Biochemist: How does a binder cover a helical surface where leucines and small residues lie among charged side chains? That is the problem posed by this site on a Rap1a immunity protein domain-containing protein from Burkholderiales.

The target sequence is: MKALALSLALLLCPLHAPAQESAAQVTDAQLADYQLGLEAGCRSSGLRRGDSPAKIEAYCGCVMKTLRDNVTRGEWQQAFYFFSKDMPREEMQVLSAVTPKFQACR

The starting minibinder is: SVEERAEALYEELKRRFPRSFLARAVLRLFGMVLEMRGYKNPAVVRFLIAFLSDAARRPGVEEDPRLAEAVGQLKRIAEELLEEAEREARQ

Predicted complex (target, then binder):
Amino acid sequence: MKALALSLALLLCPLHAPAQESAAQVTDAQLADYQLGLEAGCRSSGLRRGDSPAKIEAYCGCVMKTLRDNVTRGEWQQAFYFFSKDMPREEMQVLSAVTPKFQACR
Amino acid sequence: SVEERAEALYEELKRRFPRSFLARAVLRLFGMVLEMRGYKNPAVVRFLIAFLSDAARRPGVEEDPRLAEAVGQLKRIAEELLEEAEREARQ
Repeated sequence: MKALALSLALLLCPLHAPAQESAAQVTDAQLADYQLGLEAGCRSSGLRRGDSPAKIEAYCGCVMKTLRDNVTRGEWQQAFYFFSKDMPREEMQVLSAVTPKFQACR
Repeated sequence: SVEERAEALYEELKRRFPRSFLARAVLRLFGMVLEMRGYKNPAVVRFLIAFLSDAARRPGVEEDPRLAEAVGQLKRIAEELLEEAEREARQ
């Protein structure tokens, strides 16, 4: 009984979670958390490059604004969905139209 | 030293929150500051504190008491690092 319940819960977890059963179920709160993670990554990369805090704030602020201005809610949901499923290639593909625009933030 | 306590806290929080996306995001920047010894530069520490303060205001942090406590610990020790870095810069 408990082994079957655990197995069902595990099967339901992949079907309902980890994160979501579909991209449409991704919430605004989850997208805000996702964007925080993207900003943390941008700032960390800047530190690794040896950029000053002022340069990093300017660059990453511009990168995050570019994402907000060019990525639709549906695309955000799709990118987070792939991220939550550990599918980084698919995640990058969703954002691939916007990433070339980051050159203007340099 | 403050630096040793910061590193110990970082390692403990990585173990405590292995699957939290929010914790990993916050710890990614904190860990990079430690790795690069950025805590020697007050501007870098202020940059870290500003990020931690923003993270602390997120609903996903505020609504999770364990995560809220962890972010608070990181902020408090970052403030100690700032005081030390500022003291050293005046010498």

Structural biologist: It has to bury greasy surface without stranding charges. All structures and outcomes here are computed predictions, not measurements. Initially, the binder's second helix sets F21 against target D33, Y34, G37 and F83, and M32 against target S44, L47 and R48. Its third helix contributes F47 and F51. Each mutant is compared with the working design, the best so far.

Biochemist: What do F51M and A55L do to the binder?

Structural biologist: The mutant is predicted to bind far more weakly. Binder F51 originally rests on target L36, A40 and R43, while A55 grazes target L36. No reliable pose emerges afterwards. Losing the flat ring or crowding the alanine's space could be responsible.

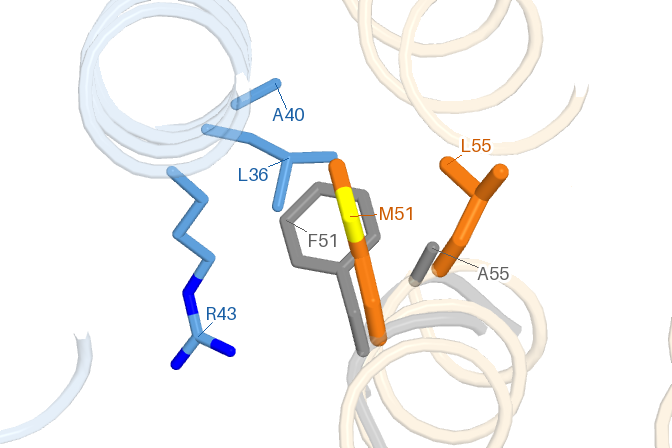
Binder F51M and A55L overlaid on the earlier pose beside target L36, A40 and R43, with old side chains gray, new ones orange and target residues blue. Only one of the repeated predictions is pictured each time, with dashes for its possible hydrogen bonds; the text follows the consensus of the predictions, so the two can differ.

Biochemist: And A43V with F51Y?

Structural biologist: That scores far below the working design, again without a dependable pose. Valine adds bulk where binder A43 brushes target P53, and tyrosine brings a hydroxyl to the ring lying on target L36, A40 and R43. Either might fit poorly.

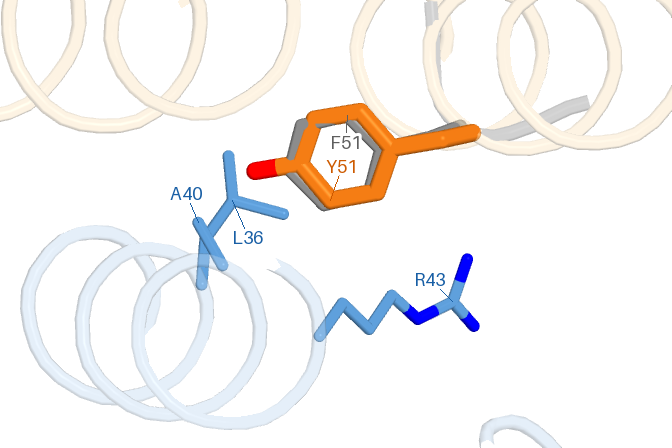
Binder F51Y beside target L36, A40 and R43.

Biochemist: What about A43K with A55G?

Structural biologist: The pair is predicted to be very damaging, and the binder cannot be placed with confidence. Lysine introduces a long, charged chain near target P53, while glycine removes the methyl near target L36 and may loosen the third helix.

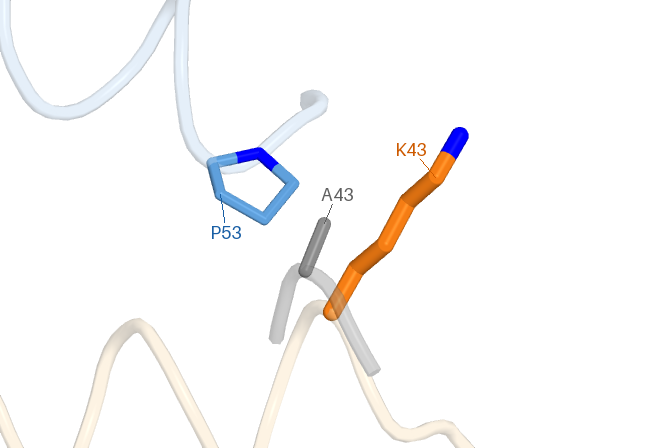
Binder A43K near target P53.

Biochemist: How does E35D fare?

Structural biologist: It comes out behind in the prediction. Neither acid keeps a steady target contact, and binder M36 gains contacts with target L47 and R48, so the interface doesn't explain the loss. Aspartate may simply suit the second helix less well.

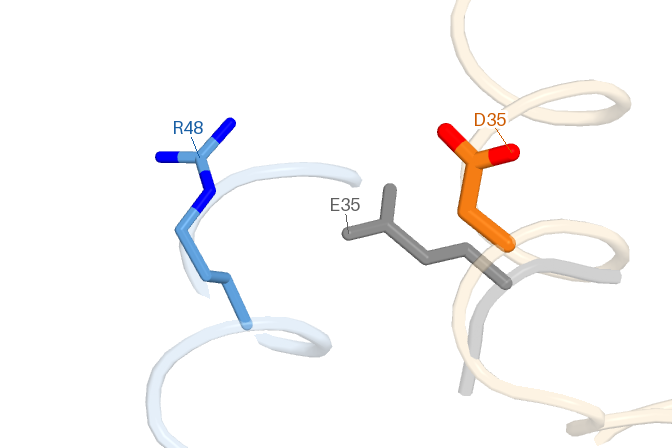
Binder E35D with target R48.

Biochemist: And M32E, on the same helix?

Structural biologist: This mutant is predicted to bind much more tightly. Methionine lies against target S44, L47 and R48; glutamate keeps the L47 and R48 contacts and forms a salt bridge with R48. Its methylenes probably preserve some packing while its carboxylate complements the arginine. M32E joins the working design.

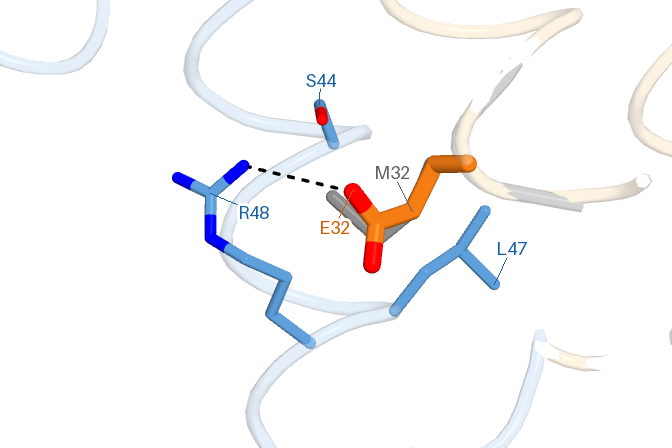
Binder M32E beside target S44, L47 and R48.

Biochemist: What happens with R19E and F47I?

Structural biologist: The modelled interface deteriorates sharply. Binder loop position 19 lets go of target H16. Binder F47 spans target R43, L47, P53, I56 and E57, whereas isoleucine reaches only R43 and P53. The shorter, branched chain seems a poor cover for that patch, though both mutations may contribute.

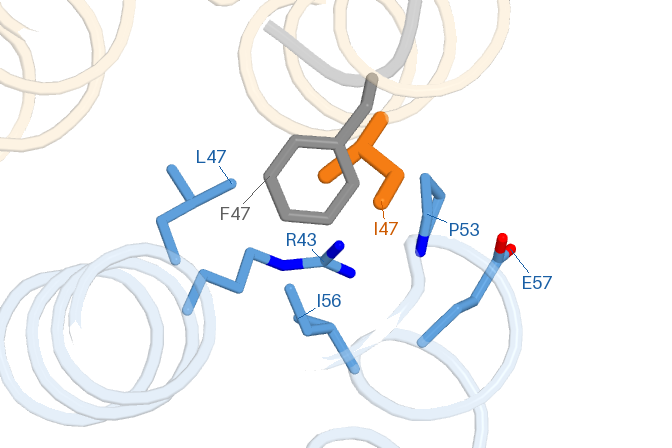
Binder F47I with target R43, L47, P53, I56 and E57.

Biochemist: What does P59Y do?

Structural biologist: It falls far behind in the prediction. At the start of the binder's fourth helix, proline sits against target A29; tyrosine merely skims target A32, D33 and L36. Binder R58 also loses its hydrogen bond to the target A32 backbone, suggesting that proline's rigidity positions this corner.

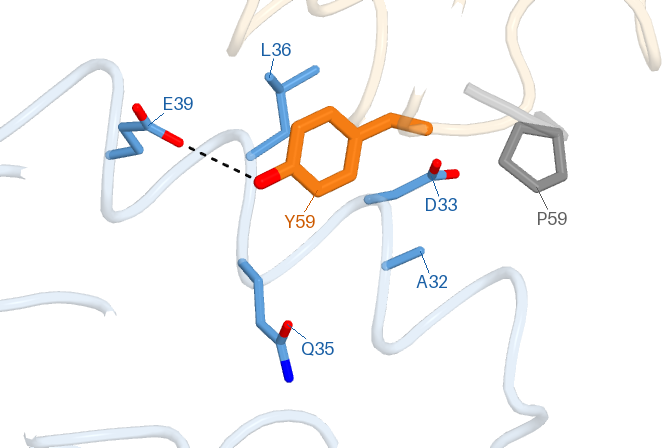
Binder P59Y near target A32, D33 and L36, with the old binder overlaid on the new pose.

Biochemist: How about F21Y with R28D?

Structural biologist: Predicted binding is much weaker. Binder Y21 retains target D33, Y34 and F83 but trades F80 for G37. Binder D28 only grazes target S44, which arginine lay against. Removing a positive charge near target R48 sounds helpful, but lost packing or the added hydroxyl may outweigh it.

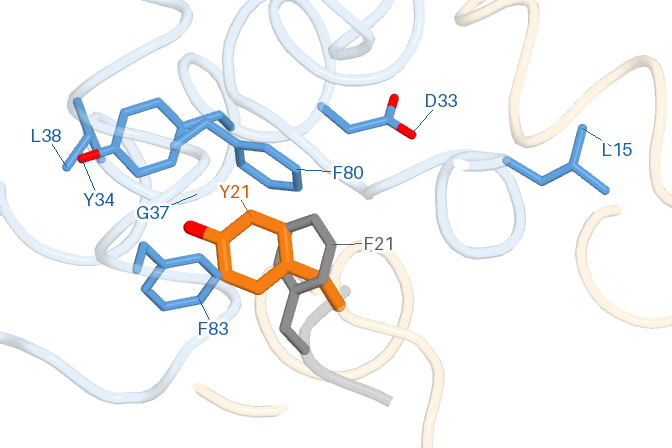
Binder F21Y among target D33, Y34, G37, F80 and F83.

Biochemist: And R24Y with A43R?

Structural biologist: Together they score far below the working design. Binder position 24 loses its faint touch on target C13 and P14, and position 43 still only brushes target P53. Binder A55 and P59 lose target L36 and A29, respectively, so the binder may sit differently.

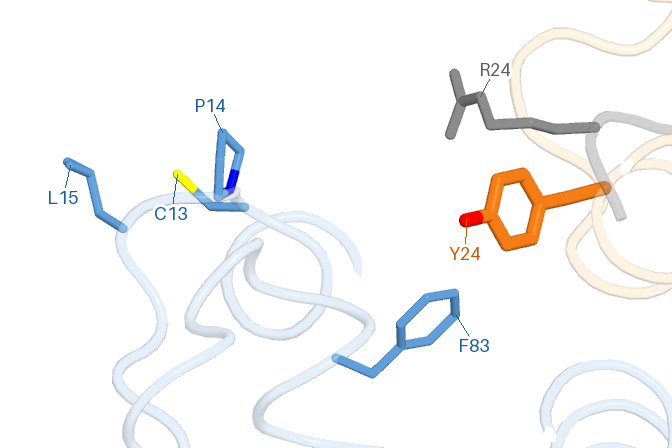
Binder R24Y with target C13, P14, L15 and F83.

Biochemist: What comes of E32Q with F47Y?

Structural biologist: They are predicted to be strongly damaging. Binder Q32 replaces the salt bridge to target R48 with a hydrogen bond. Binder Y47 hydrogen-bonds to target R43 but loses target L47 and E57. Either exchange could be costly.

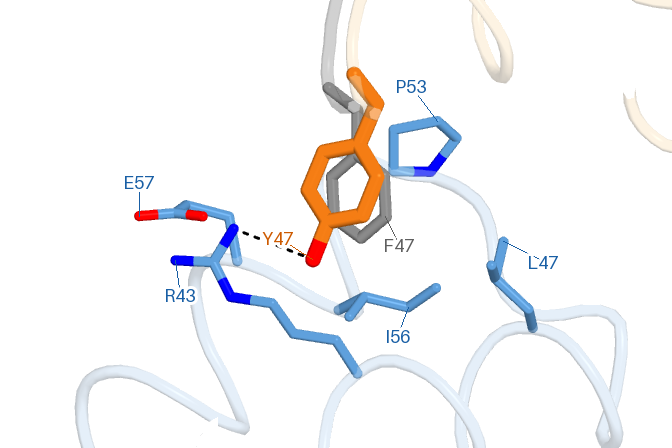
Binder F47Y beside target R43, L47, P53, I56 and E57.

Biochemist: And R19A with D54P?

Structural biologist: The mutant comes out far behind in the prediction. Binder A19 gives up target H16. Proline removes an acid close to target E39, but it lacks a backbone amide hydrogen and may distort the binder's third helix.

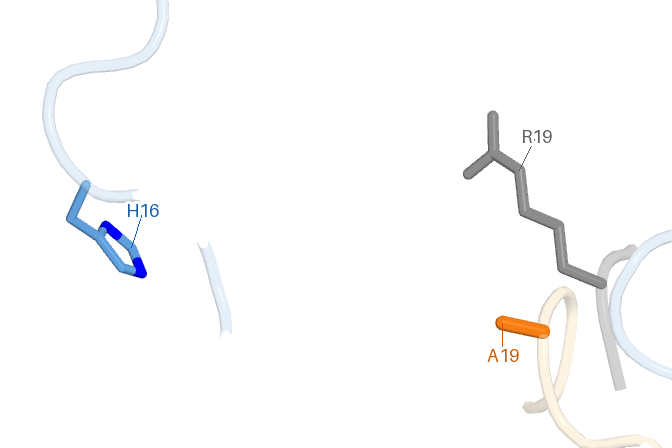
Binder R19A with target H16.

Biochemist: What about V33A with A43D?

Structural biologist: The modelled interface deteriorates badly. Before and after, these binder positions just graze target L47 and P53, respectively, which explains little. Elsewhere, binder F47 loses target E57, and binder A55 and P59 lose their packing, hinting at an indirect effect.

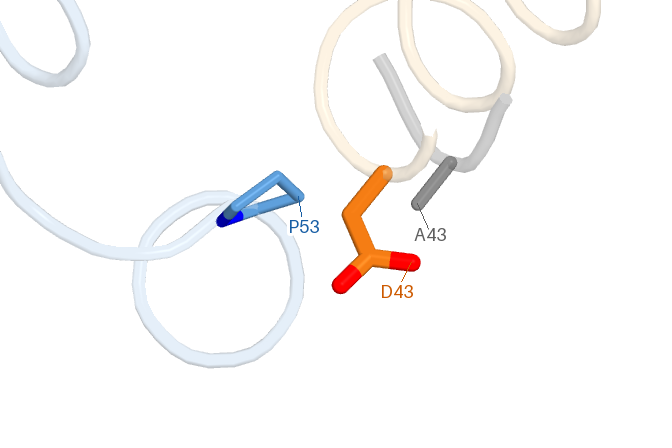
Binder A43D near target P53.

Biochemist: How do M36Q and V61I fare?

Structural biologist: They are predicted to be advantageous, and both enter the working design. Binder M36 rests on target L47, whereas glutamine lightly touches L47 and R48. In the fourth helix, binder I61 just reaches target L36, where valine has no steady contact. A polar amide may suit the arginine's surroundings, or the extra carbon may help, but neither mutation can be credited alone.

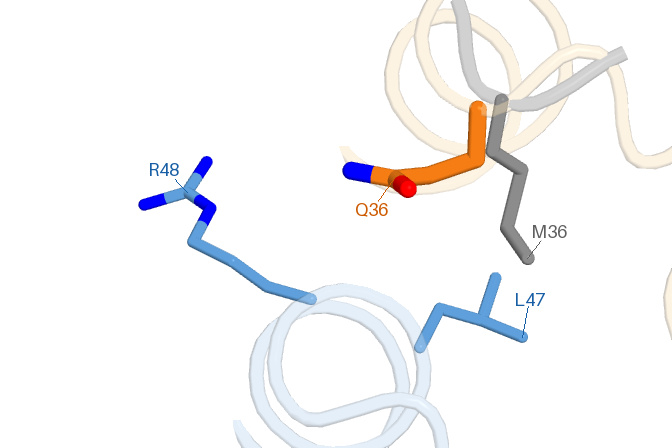
Binder M36Q beside target L47 and R48.

Biochemist: What does E32A do?

Structural biologist: It scores below the working design. Binder E32 now contacts target S44, L47 and R48; alanine keeps only S44. Binder E35 takes up a salt bridge with target R48, apparently without making up for the lost bridge and packing.

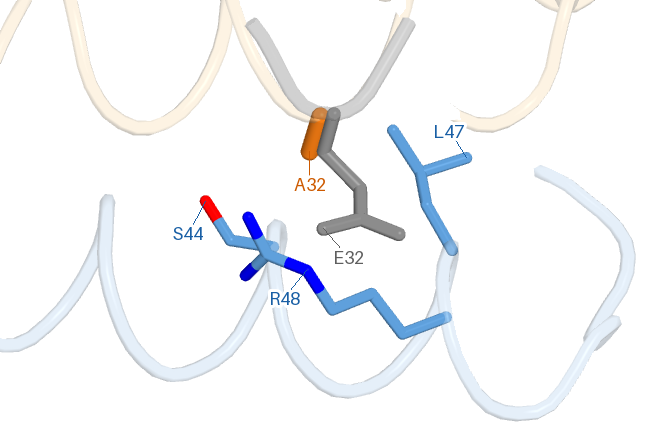
Binder E32A with target S44, L47 and R48.

Biochemist: And A25L with R28G?

Structural biologist: That mutant is predicted to bind far more weakly, with no trustworthy pose. Binder A25 lies near target G37 and A40, where leucine may not fit. Glycine removes the binder side chain that covers target G41 and S44, and may destabilize the second helix.

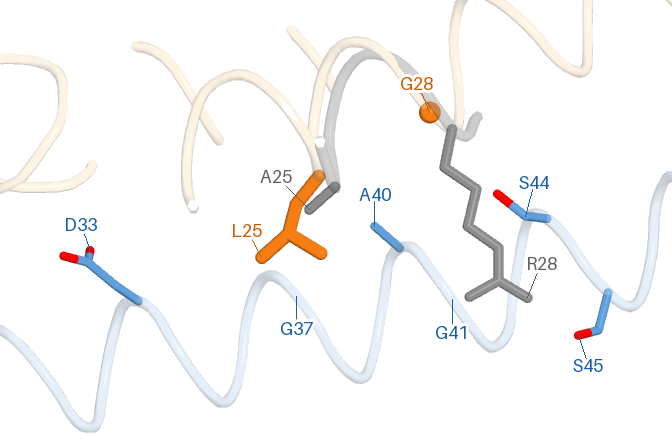
Binder R28G and A25L with target G37, A40, G41 and S44.

Biochemist: What about F47Y alone?

Structural biologist: It scores far below the working design. Tyrosine again hydrogen-bonds to target R43 and keeps target P53 and I56, but loses L47 and E57. Accommodating the hydroxyl probably shifts the ring, at a cost the hydrogen bond doesn't repay.

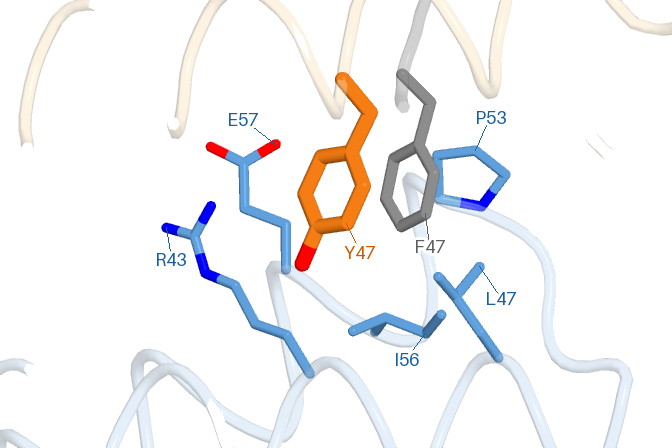
Binder F47Y among target R43, L47, P53, I56 and E57.

Biochemist: And R28H with F47I?

Structural biologist: The pair comes out behind in the prediction. Binder H28 keeps target S44 and swaps G41 for L11, while binder I47 retains only target P53 and E57. New contacts from binder F21 and R24 to target L15 may soften the loss of the ring.

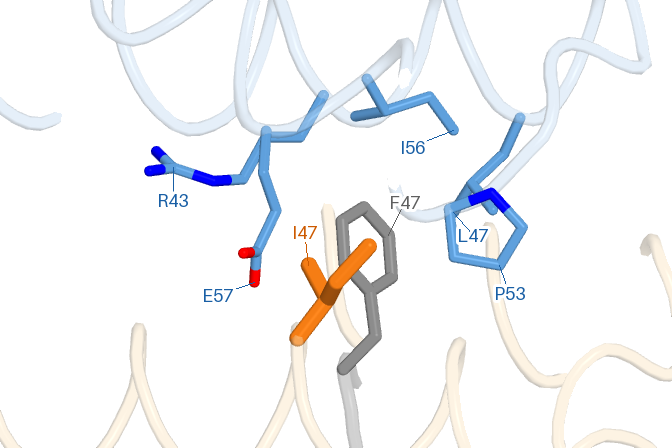
Binder F47I beside target R43, L47, P53, I56 and E57.

Biochemist: Which design is best overall?

Structural biologist: The one carrying M32E, M36Q and V61I. It is predicted to bind much more tightly than the start, with a confidently modelled interface.

Its sequence is: SVEERAEALYEELKRRFPRSFLARAVLRLFGEVLEQRGYKNPAVVRFLIAFLSDAARRPGIEEDPRLAEAVGQLKRIAEELLEEAEREARQ

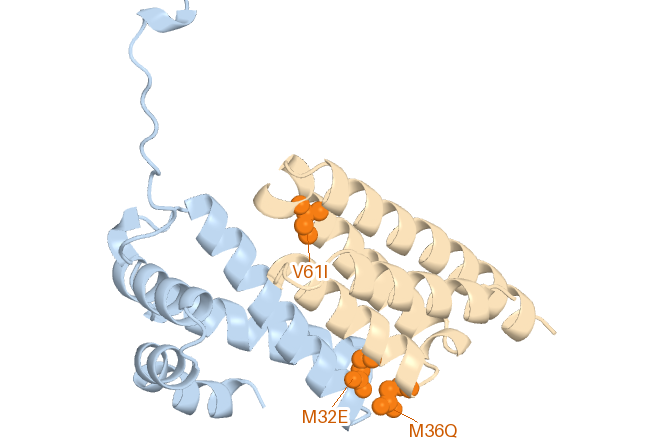
The whole final complex, with the target pale blue, the binder pale orange and side chains differing from the start as orange spheres.

Biochemist: So what does this target want from a binder?

Structural biologist: The predictions most clearly favor glutamate at binder position 32, pairing with target R48, and phenylalanine at 47, spread across target R43, L47, P53, I56 and E57. They also favor binder P59 against target A29, flanked by hydrogen bonds from binder R58 and G60 to target A32 and D33.

Evidence from paired mutations is less certain. It supports keeping binder F21 against target Y34, F80 and F83, binder F51 over target L36, A40 and R43, and binder R28 along target G41 and S44. It also supports small alanines at binder positions 25, 43 and 55, and Q36 together with I61.

The predictions argue against shortening binder E35, putting glycine or proline within the contacting helices, and replacing the interface phenylalanines with tyrosine or aliphatic chains. They favor plain aromatic rings on intact helices, with an acid placed to meet target R48.